Substitutions in a minibinder against a Pseudomonas tail fiber assembly protein

The target was a tail fiber assembly protein from Pseudomonas, or possibly one domain of it. Its binding site had two parts: a helix face mixing acidic and hydrophobic side chains, and a neighbouring proline-rich, largely nonpolar loop.

Target sequence: MPYAITPTGWRAINPEMELLEGETFVEEIPQSLIDGIAEQELLRDTTAILNSRTRLATAQVTALQSRVDAINDAIAGDYALPEEVDEKPLRVASLAAWKKYRVLLGRVTGLPVWPTAPVWPEQPEPYNEETTVARATQS

Starting binder sequence: SDDERLRREFEEGMRRIYALPKGRRLSAFYNHFRSILKLFASLPNVDQAMQRYIAAHLLKALAEFREEAEQ

Predicted structure:
């Protein structure tokens, strides 16, 4: 079955079809092209996971920083609840853990076999402002 | 456990790859590891020792399969 190929892909064609710019006619897809595409798809998928985990880490840092700032404001104004004062060290520790995690994510691409064999840092426990507030008001 | 499931899936896939003719192992390897990546994406806290075990075997296999593909 004939194919039109480029360095980045292939498509099945009829013998009557004209090739697009940059295409080469072949009867069989070369194994080297198959291998190269599989490698590029792995790179894309691995990078997508890294980016997703990095976006989560950034969102967690932002939310935790905001919560720590709000508690600090309440303490400074002398209207913090005892529960909020007790909460602060947990949020500060979580914030530090997510900042460290984000740094470690940035180092994943420095390993010799990135992207084929990534070693992922351990993700901290997620913070959820709405869930945390709802639990506190229910107890 | 999730670590044991990951190890089992990895090892079973490697066995299937080694059953293939030598010229076809490299793309099968990349596709197998993409399947492992999907599992990694759902398991954010896989044990570090398990990850290093998988990485060491992938390194060795990748070098072998690249050499096979050059022939």
């Amino acid at each position: 079955m004939p194919y039109a190929i480029t360095p980045t892909g292939w498509r099945a064609i009829n013998p009557e079809m004209e090739l697009l710019e940059g295409e080469t006619f072949v009867e069989e897809i070369p194994q080297s092209l198959i291998d190269g595409i599989a490698e590029q798809e792995l790179l894309r998928d691995t990078t997508a996971i890294l980016n997703s985990r990095t976006r989560l880490a950034t969102a967690q840092v932002t939310a935790l920083q905001s919560r720590v700032d709000a508690i600090n404001d309440a303490i400074a104004g002398d209207y913090a609840l005892p529960e909020e004062v007790d909460e602060k060290p947990l949020r500060v520790a979580s914030l530090a853990a997510w900042k460290k995690y984000r740094v470690l994510l940035g180092r994943v691409t420095g390993l010799p076999v990135w992207p084929t064999a990534p070693v992922w840092p351990e993700q901290p426990e997620p913070y959820n402002e709405e869930t945390t507030v709802a639990r506190a008001t229910q107890s | 456990s999730d670590d044991e499931r990951l190890r089992r899936e990895f090892e079973e896939g490697m066995r299937r790859i080694y059953a293939l003719p030598k010229g076809r192992r490299l793309s099968a390897f990349y596709n197998h590891f993409r399947s492992i990546l999907k599992l990694f994406a759902s398991l954010p806290n896989v044990d570090q020792a398990m990850q290093r075990y998988i990485a060491a075997h992938l390194l060795k296999a990748l070098a072998e399969f690249r050499e096979e593909a050059e022939q």

The 71-residue binder laid its second helix mainly along the target helix, from Q31 to R53, and its third helix along the target loop around V113 to W120. All structures and outcomes here were computed, and none was measured at the bench. Each step changed the best design so far and was judged against it.

The first step was R24->K + F40->N, at opposite ends of helix 2. R24 had grazed target Q31, while F40 had rested on target W120 and made a backbone hydrogen bond to R53. The result was a large predicted gain, and both substitutions were kept. K24 hydrogen-bonded to Q31, and N40 only brushed R53 and W120. Binder K38 gained a salt bridge to target D45, while binder N45 let go of target E122 and Q123. The new polar contacts may have outweighed the lost ones, but neither substitution can be credited alone.

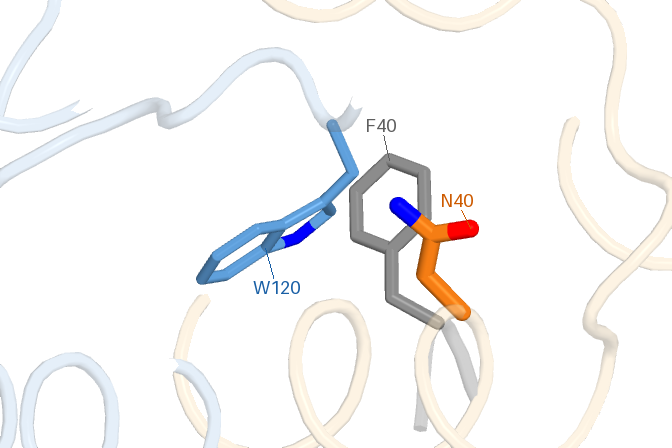
F40->N beside target W120, with the old side chain in gray, the new one in orange and the target residue in blue. The close-ups each come from a single predicted structure, whose polar contacts are dashed; the description keeps to bonds found in a majority of the models.

Next came D47->T, in the loop before helix 3, where the aspartate had no lasting contact with the target. Predicted affinity rose, and T47 was carried forward. The threonine made no lasting contact either, and binder A41 lost its packing against target I49, so the contacts did not explain the gain.

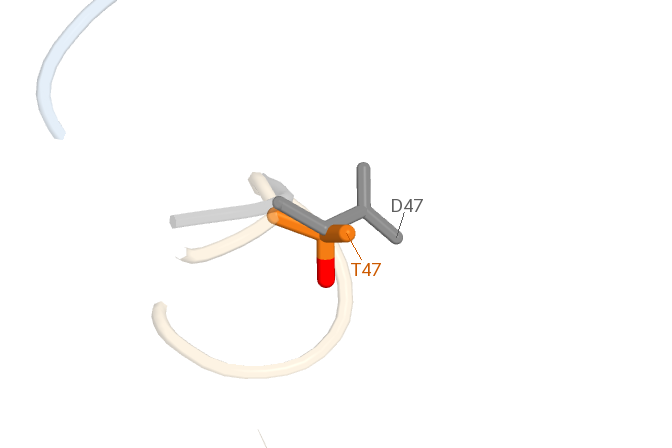
D47->T, with no target residue near enough to draw.

A55->Y + L59->F put two aromatic rings on helix 3. A55 had lain just within reach of target V113, A117 and V119, and L59 had leaned on V113. The variant underperformed badly in silico and was dropped. It could not be placed on the target with confidence, so there were no new contacts to read. Crowding against the loop is plausible, particularly where tyrosine replaced a small alanine.

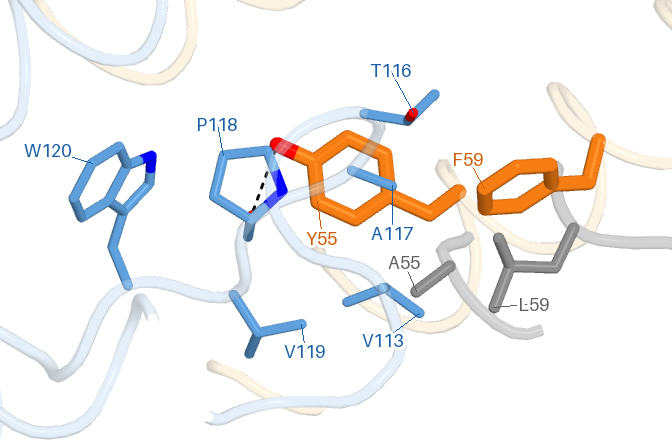
A55->Y + L59->F with target V113 and the stretch from T116 to W120.

F29->W + A41->T enlarged two helix 2 residues that had made only glancing contacts, F29 with target T116 and A41 with target I49 and R53. Predicted affinity fell steeply, and neither was kept. W29 reached target L42 and T41 met I49, but the binder lost the K38 salt bridge, along with the packing of S27 on target I34 and L37 on target P118. The added bulk may have shifted the helix off its seat.

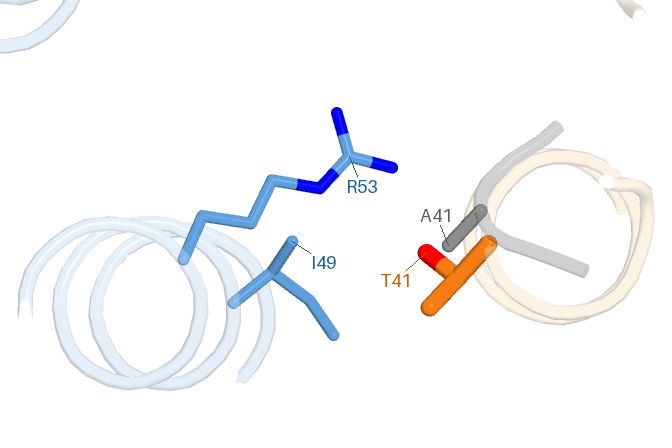
A41->T with target I49 and R53.

F33->M changed the middle of helix 2, where the ring had spanned both parts of the site by touching target L42, T116 and A117. This outperformed the best design so far in silico and replaced it. Methionine retained L42 and T116, although binder L37 lost a contact with target W120. A flexible hydrophobic chain probably fitted between helix and loop more easily than a rigid ring.

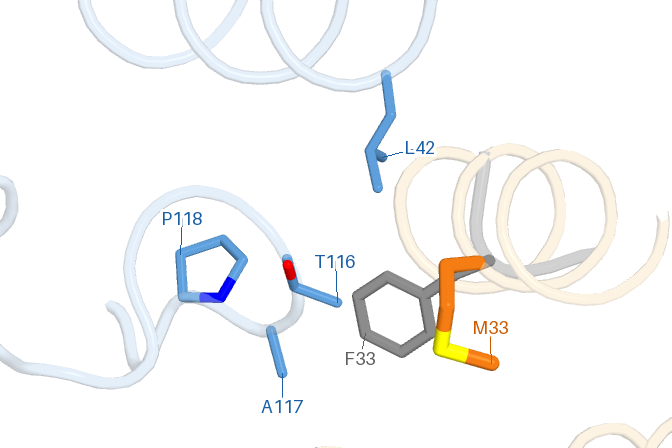
F33->M among target L42, T116, A117 and P118.

L26->D + L58->Q made two leucines polar. L26, on helix 2, had lain against target D35, and L58, on helix 3, against target T116 and A117. The pair brought a predicted loss and was set aside. Q58 still touched A117, but D26 put a negative charge beside D35, and binder S27 lost its hold on target I34 and D35. Charge repulsion seems the likelier cause, and new contacts elsewhere evidently did not compensate.

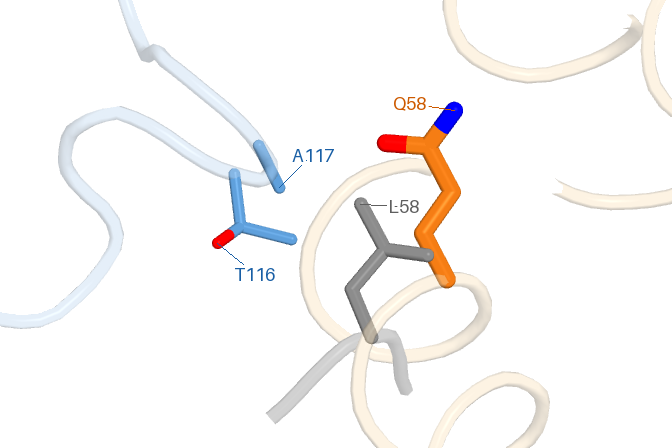
L58->Q next to target T116 and A117.

R52->W + L59->W placed tryptophans on helix 3, where R52 had contacted target V119 and L59 target V113. Predicted affinity was essentially unchanged, so the earlier residues stayed. W52 spread over target L111, V113 and V119, and W59 covered P112 and V113. Covering more of the loop apparently added little. The room for a large ring at 59 also pointed toward Y55 as the trouble in A55->Y + L59->F.

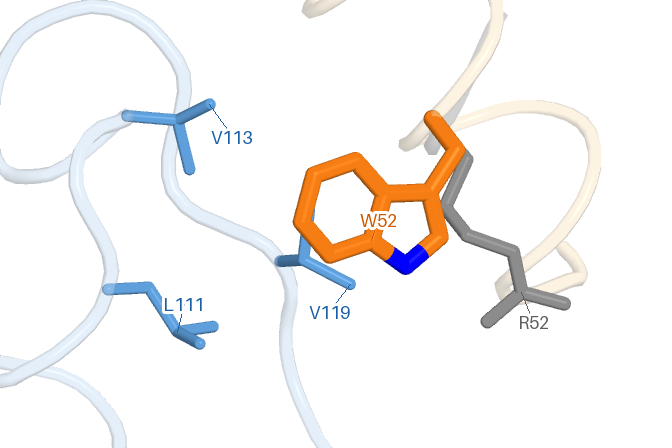
R52->W with target L111, V113 and V119.

Y18->R + H32->F altered residues on helices 1 and 2, neither in steady contact with the target. The variant underperformed in silico and was discarded. The new side chains also stayed clear of the target, yet packing shifted: binder Y30 and A55 gained contacts, while F29 and L58 came away from target T116, and Q48 from target V119. An indirect effect on the binder's fold is possible, but the contacts gave no clear cause.

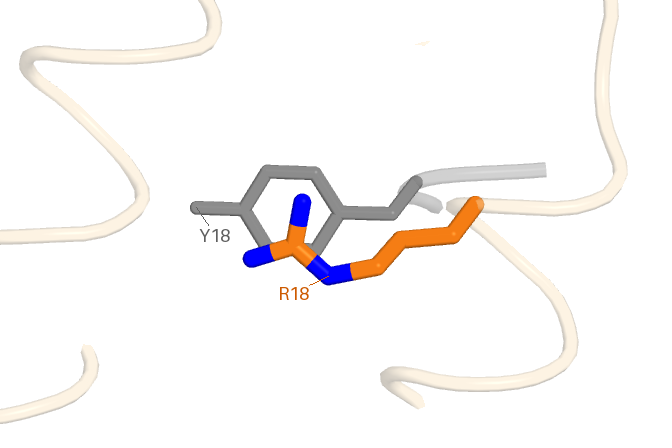
Y18->R, with no target residue within drawing distance.

G23->K added a long side chain at the start of helix 2, where glycine had skimmed target Q31. There was no appreciable predicted gain or loss, and glycine stayed. Lysine also only skimmed Q31, suggesting a position too peripheral to contribute much.

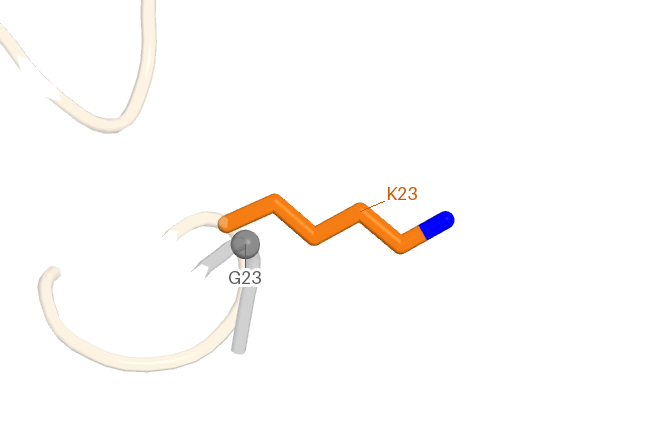
G23->K, shown without target residues because none lay close enough.

R34->F + A55->E changed both interface helices. R34 had packed against target E41 and L42 and formed salt bridges with E41 and D45, while A55 by now sat on target V113. A large predicted loss ruled the pair out. No reliable bound arrangement emerged. A ring facing the acidic patch could have been responsible, as could a carboxylate pressed against the nonpolar loop.

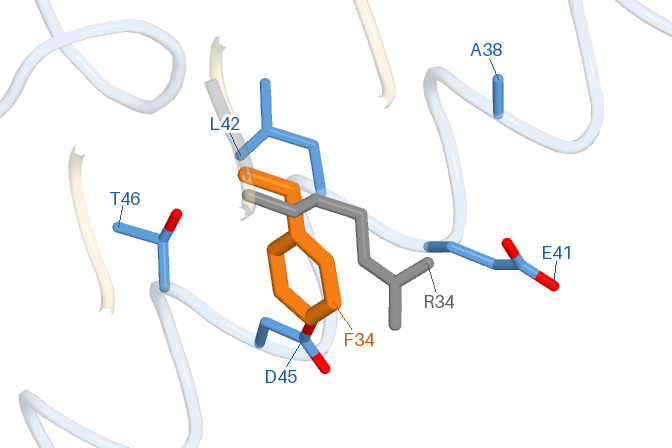
R34->F laid onto the earlier design's pose, with target A38, E41, L42, D45 and T46.

R34->Q + L58->A replaced that same salt-bridging arginine and trimmed the leucine lying on target T116 and A117. Predicted affinity rose, and both substitutions joined the best design so far. Q34 packed against target D45 and hydrogen-bonded to it, while A58 scarcely reached A117. Binder M33 picked up A117, and binder L62 picked up T116. The smaller side chains may have let their neighbours settle onto the loop, though their separate effects were not resolved.

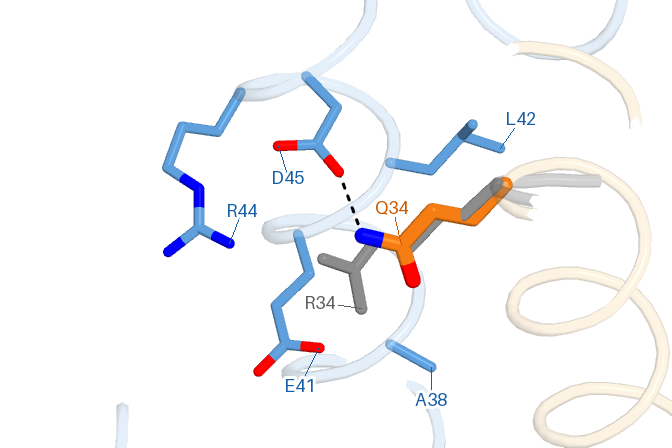
R34->Q with target A38, E41, L42, R44 and D45.

Y30->R introduced a positive charge on helix 2, where the tyrosine had covered target A38 and E39. The variant performed about equally in silico and was not adopted. R30 kept those contacts, reached target L42, hydrogen-bonded to the D35 backbone and formed a salt bridge with E39. However, binder R66 lost its own bridge to E39, and binder L62 left target T116. The gains and losses probably cancelled.

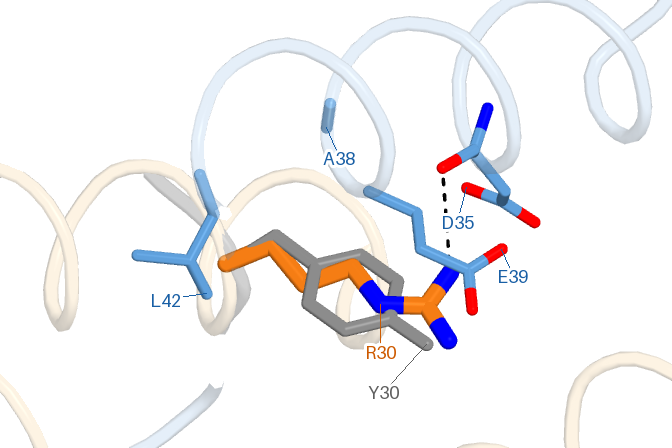
Y30->R alongside target D35, A38, E39 and L42.

R52->E reversed the charge of the helix 3 residue resting on target V119. Predicted affinity held about level, and arginine was retained. Glutamate still lay on V119, although binder Q48 lost its hydrogen bond to the target W120 backbone. Charge seemed to matter little at this position.

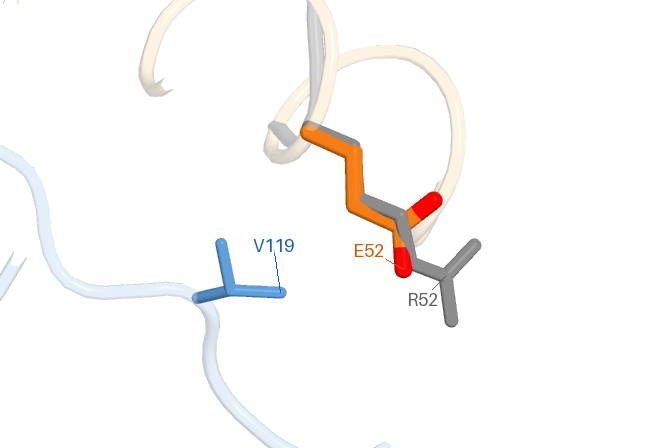
R52->E beside target V119.

R66->H, near the end of helix 3, replaced the arginine that formed a salt bridge with target E39. Predicted affinity fell sharply, and the substitution was rejected. The complex could no longer be modelled with confidence. Histidine is shorter and mostly uncharged, so it probably could not maintain the bridge. This fitted Y30->R, where losing that bridge was tolerated while another arginine paired with E39.

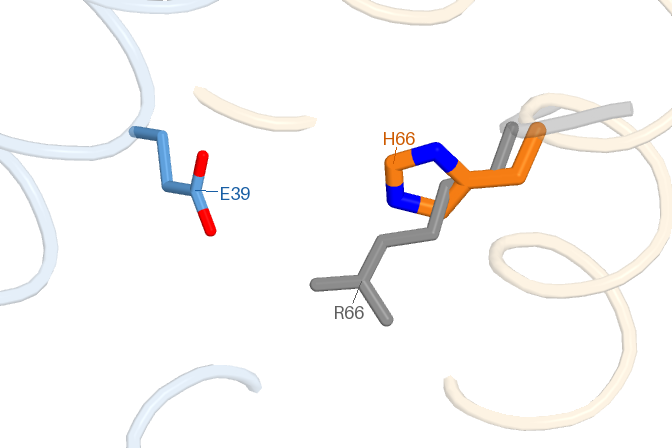
R66->H laid onto the earlier design's pose, with target E39.

M33->Y returned a ring to the middle of helix 2, where methionine touched target L42 and A117. This produced a large predicted loss, so methionine stayed. Tyrosine touched the same residues, but the surrounding packing rearranged: despite some new contacts, binder F29, A55 and L59 lost target T116, V113 and P112, respectively. With both phenylalanine and tyrosine faring worse than methionine, this space appeared to suit a slim, flexible chain.

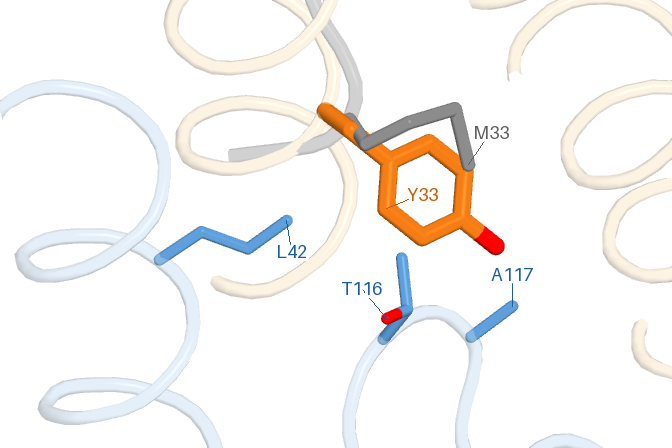
M33->Y among target L42, T116 and A117.

L37->N + R52->S introduced two small polar residues. L37, on helix 2, had nestled among target D45, T46, I49 and P118, and R52 had touched target V119. The prediction hardly moved, and neither was carried forward. N37 kept P118 and hydrogen-bonded to T46 and the backbone of target P115 and T116, while S52 almost lost V119. The hydrogen bonds may have repaid the lost hydrophobic packing.

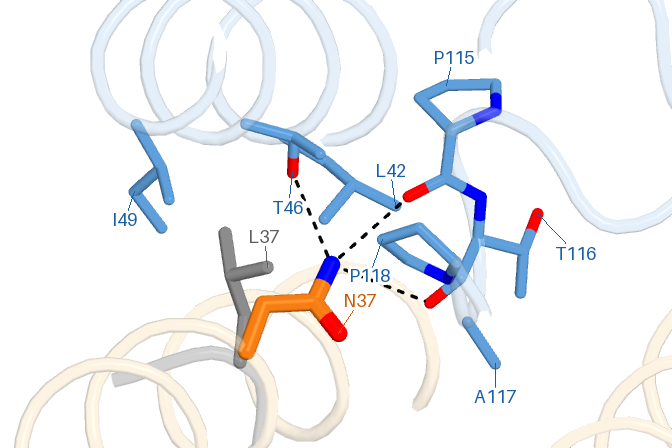
L37->N with target L42, T46, I49 and the stretch from P115 to P118.

Y30->F + R52->Q removed the hydroxyl from the ring on target A38 and E39, and the charge from the chain on target V119. Predicted affinity stayed about the same, and the pair was not kept. Both new residues preserved the old contacts, suggesting that neither hydroxyl nor charge contributed much.

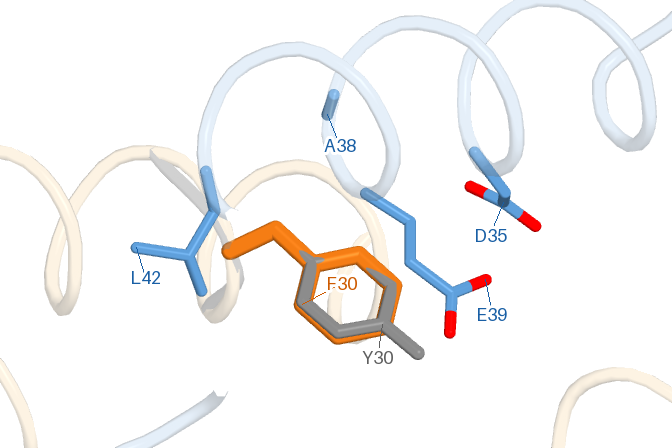
Y30->F with target D35, A38, E39 and L42.

The best design overall carried R24->K + F33->M + R34->Q + F40->N + D47->T + L58->A. It far outperformed the starting binder in silico, and its interface was predicted with confidence.

Final binder sequence: SDDERLRREFEEGMRRIYALPKGKRLSAFYNHMQSILKLNASLPNVTQAMQRYIAAHALKALAEFREEAEQ

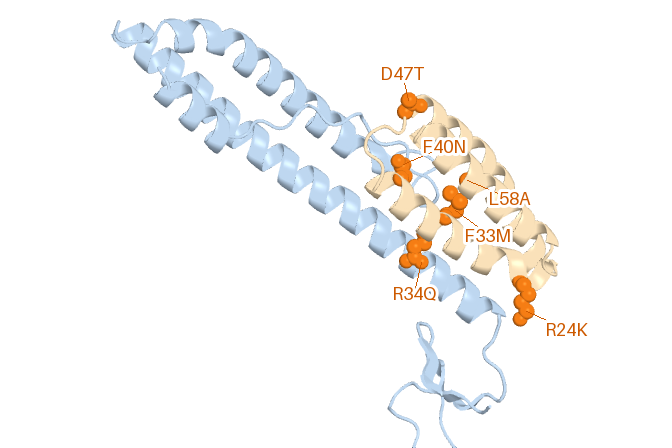
The whole final complex, with the target in pale blue, the binder in pale orange and the side chains that differ from the start as orange spheres.

Along the target helix, the predictions favored polar and charged partners: binder K24 and S27 for target Q31, binder Q34 and K38 for target D45, and especially an arginine for target E39, supplied by binder R66. Between target helix and loop they favored methionine at binder position 33. Position 37 accepted either a packing leucine or a hydrogen-bonding asparagine, and position 30 accepted tyrosine, phenylalanine or arginine.

Along the target loop, the favored binder had alanines at 55 and 58, hydrophobic packing from F29, L59 and L62, and glutamines at 48 and 51 hydrogen-bonded to the target W120 backbone. Binder position 52 tolerated every side chain tried. The predictions argued most directly against aromatic rings at 33 and histidine at 66. Less certainly, because these substitutions came in pairs, they also disfavored an acid at 26 facing target D35, a ring at 34, a bulky or charged residue at 55, and extra bulk at 29 and 41.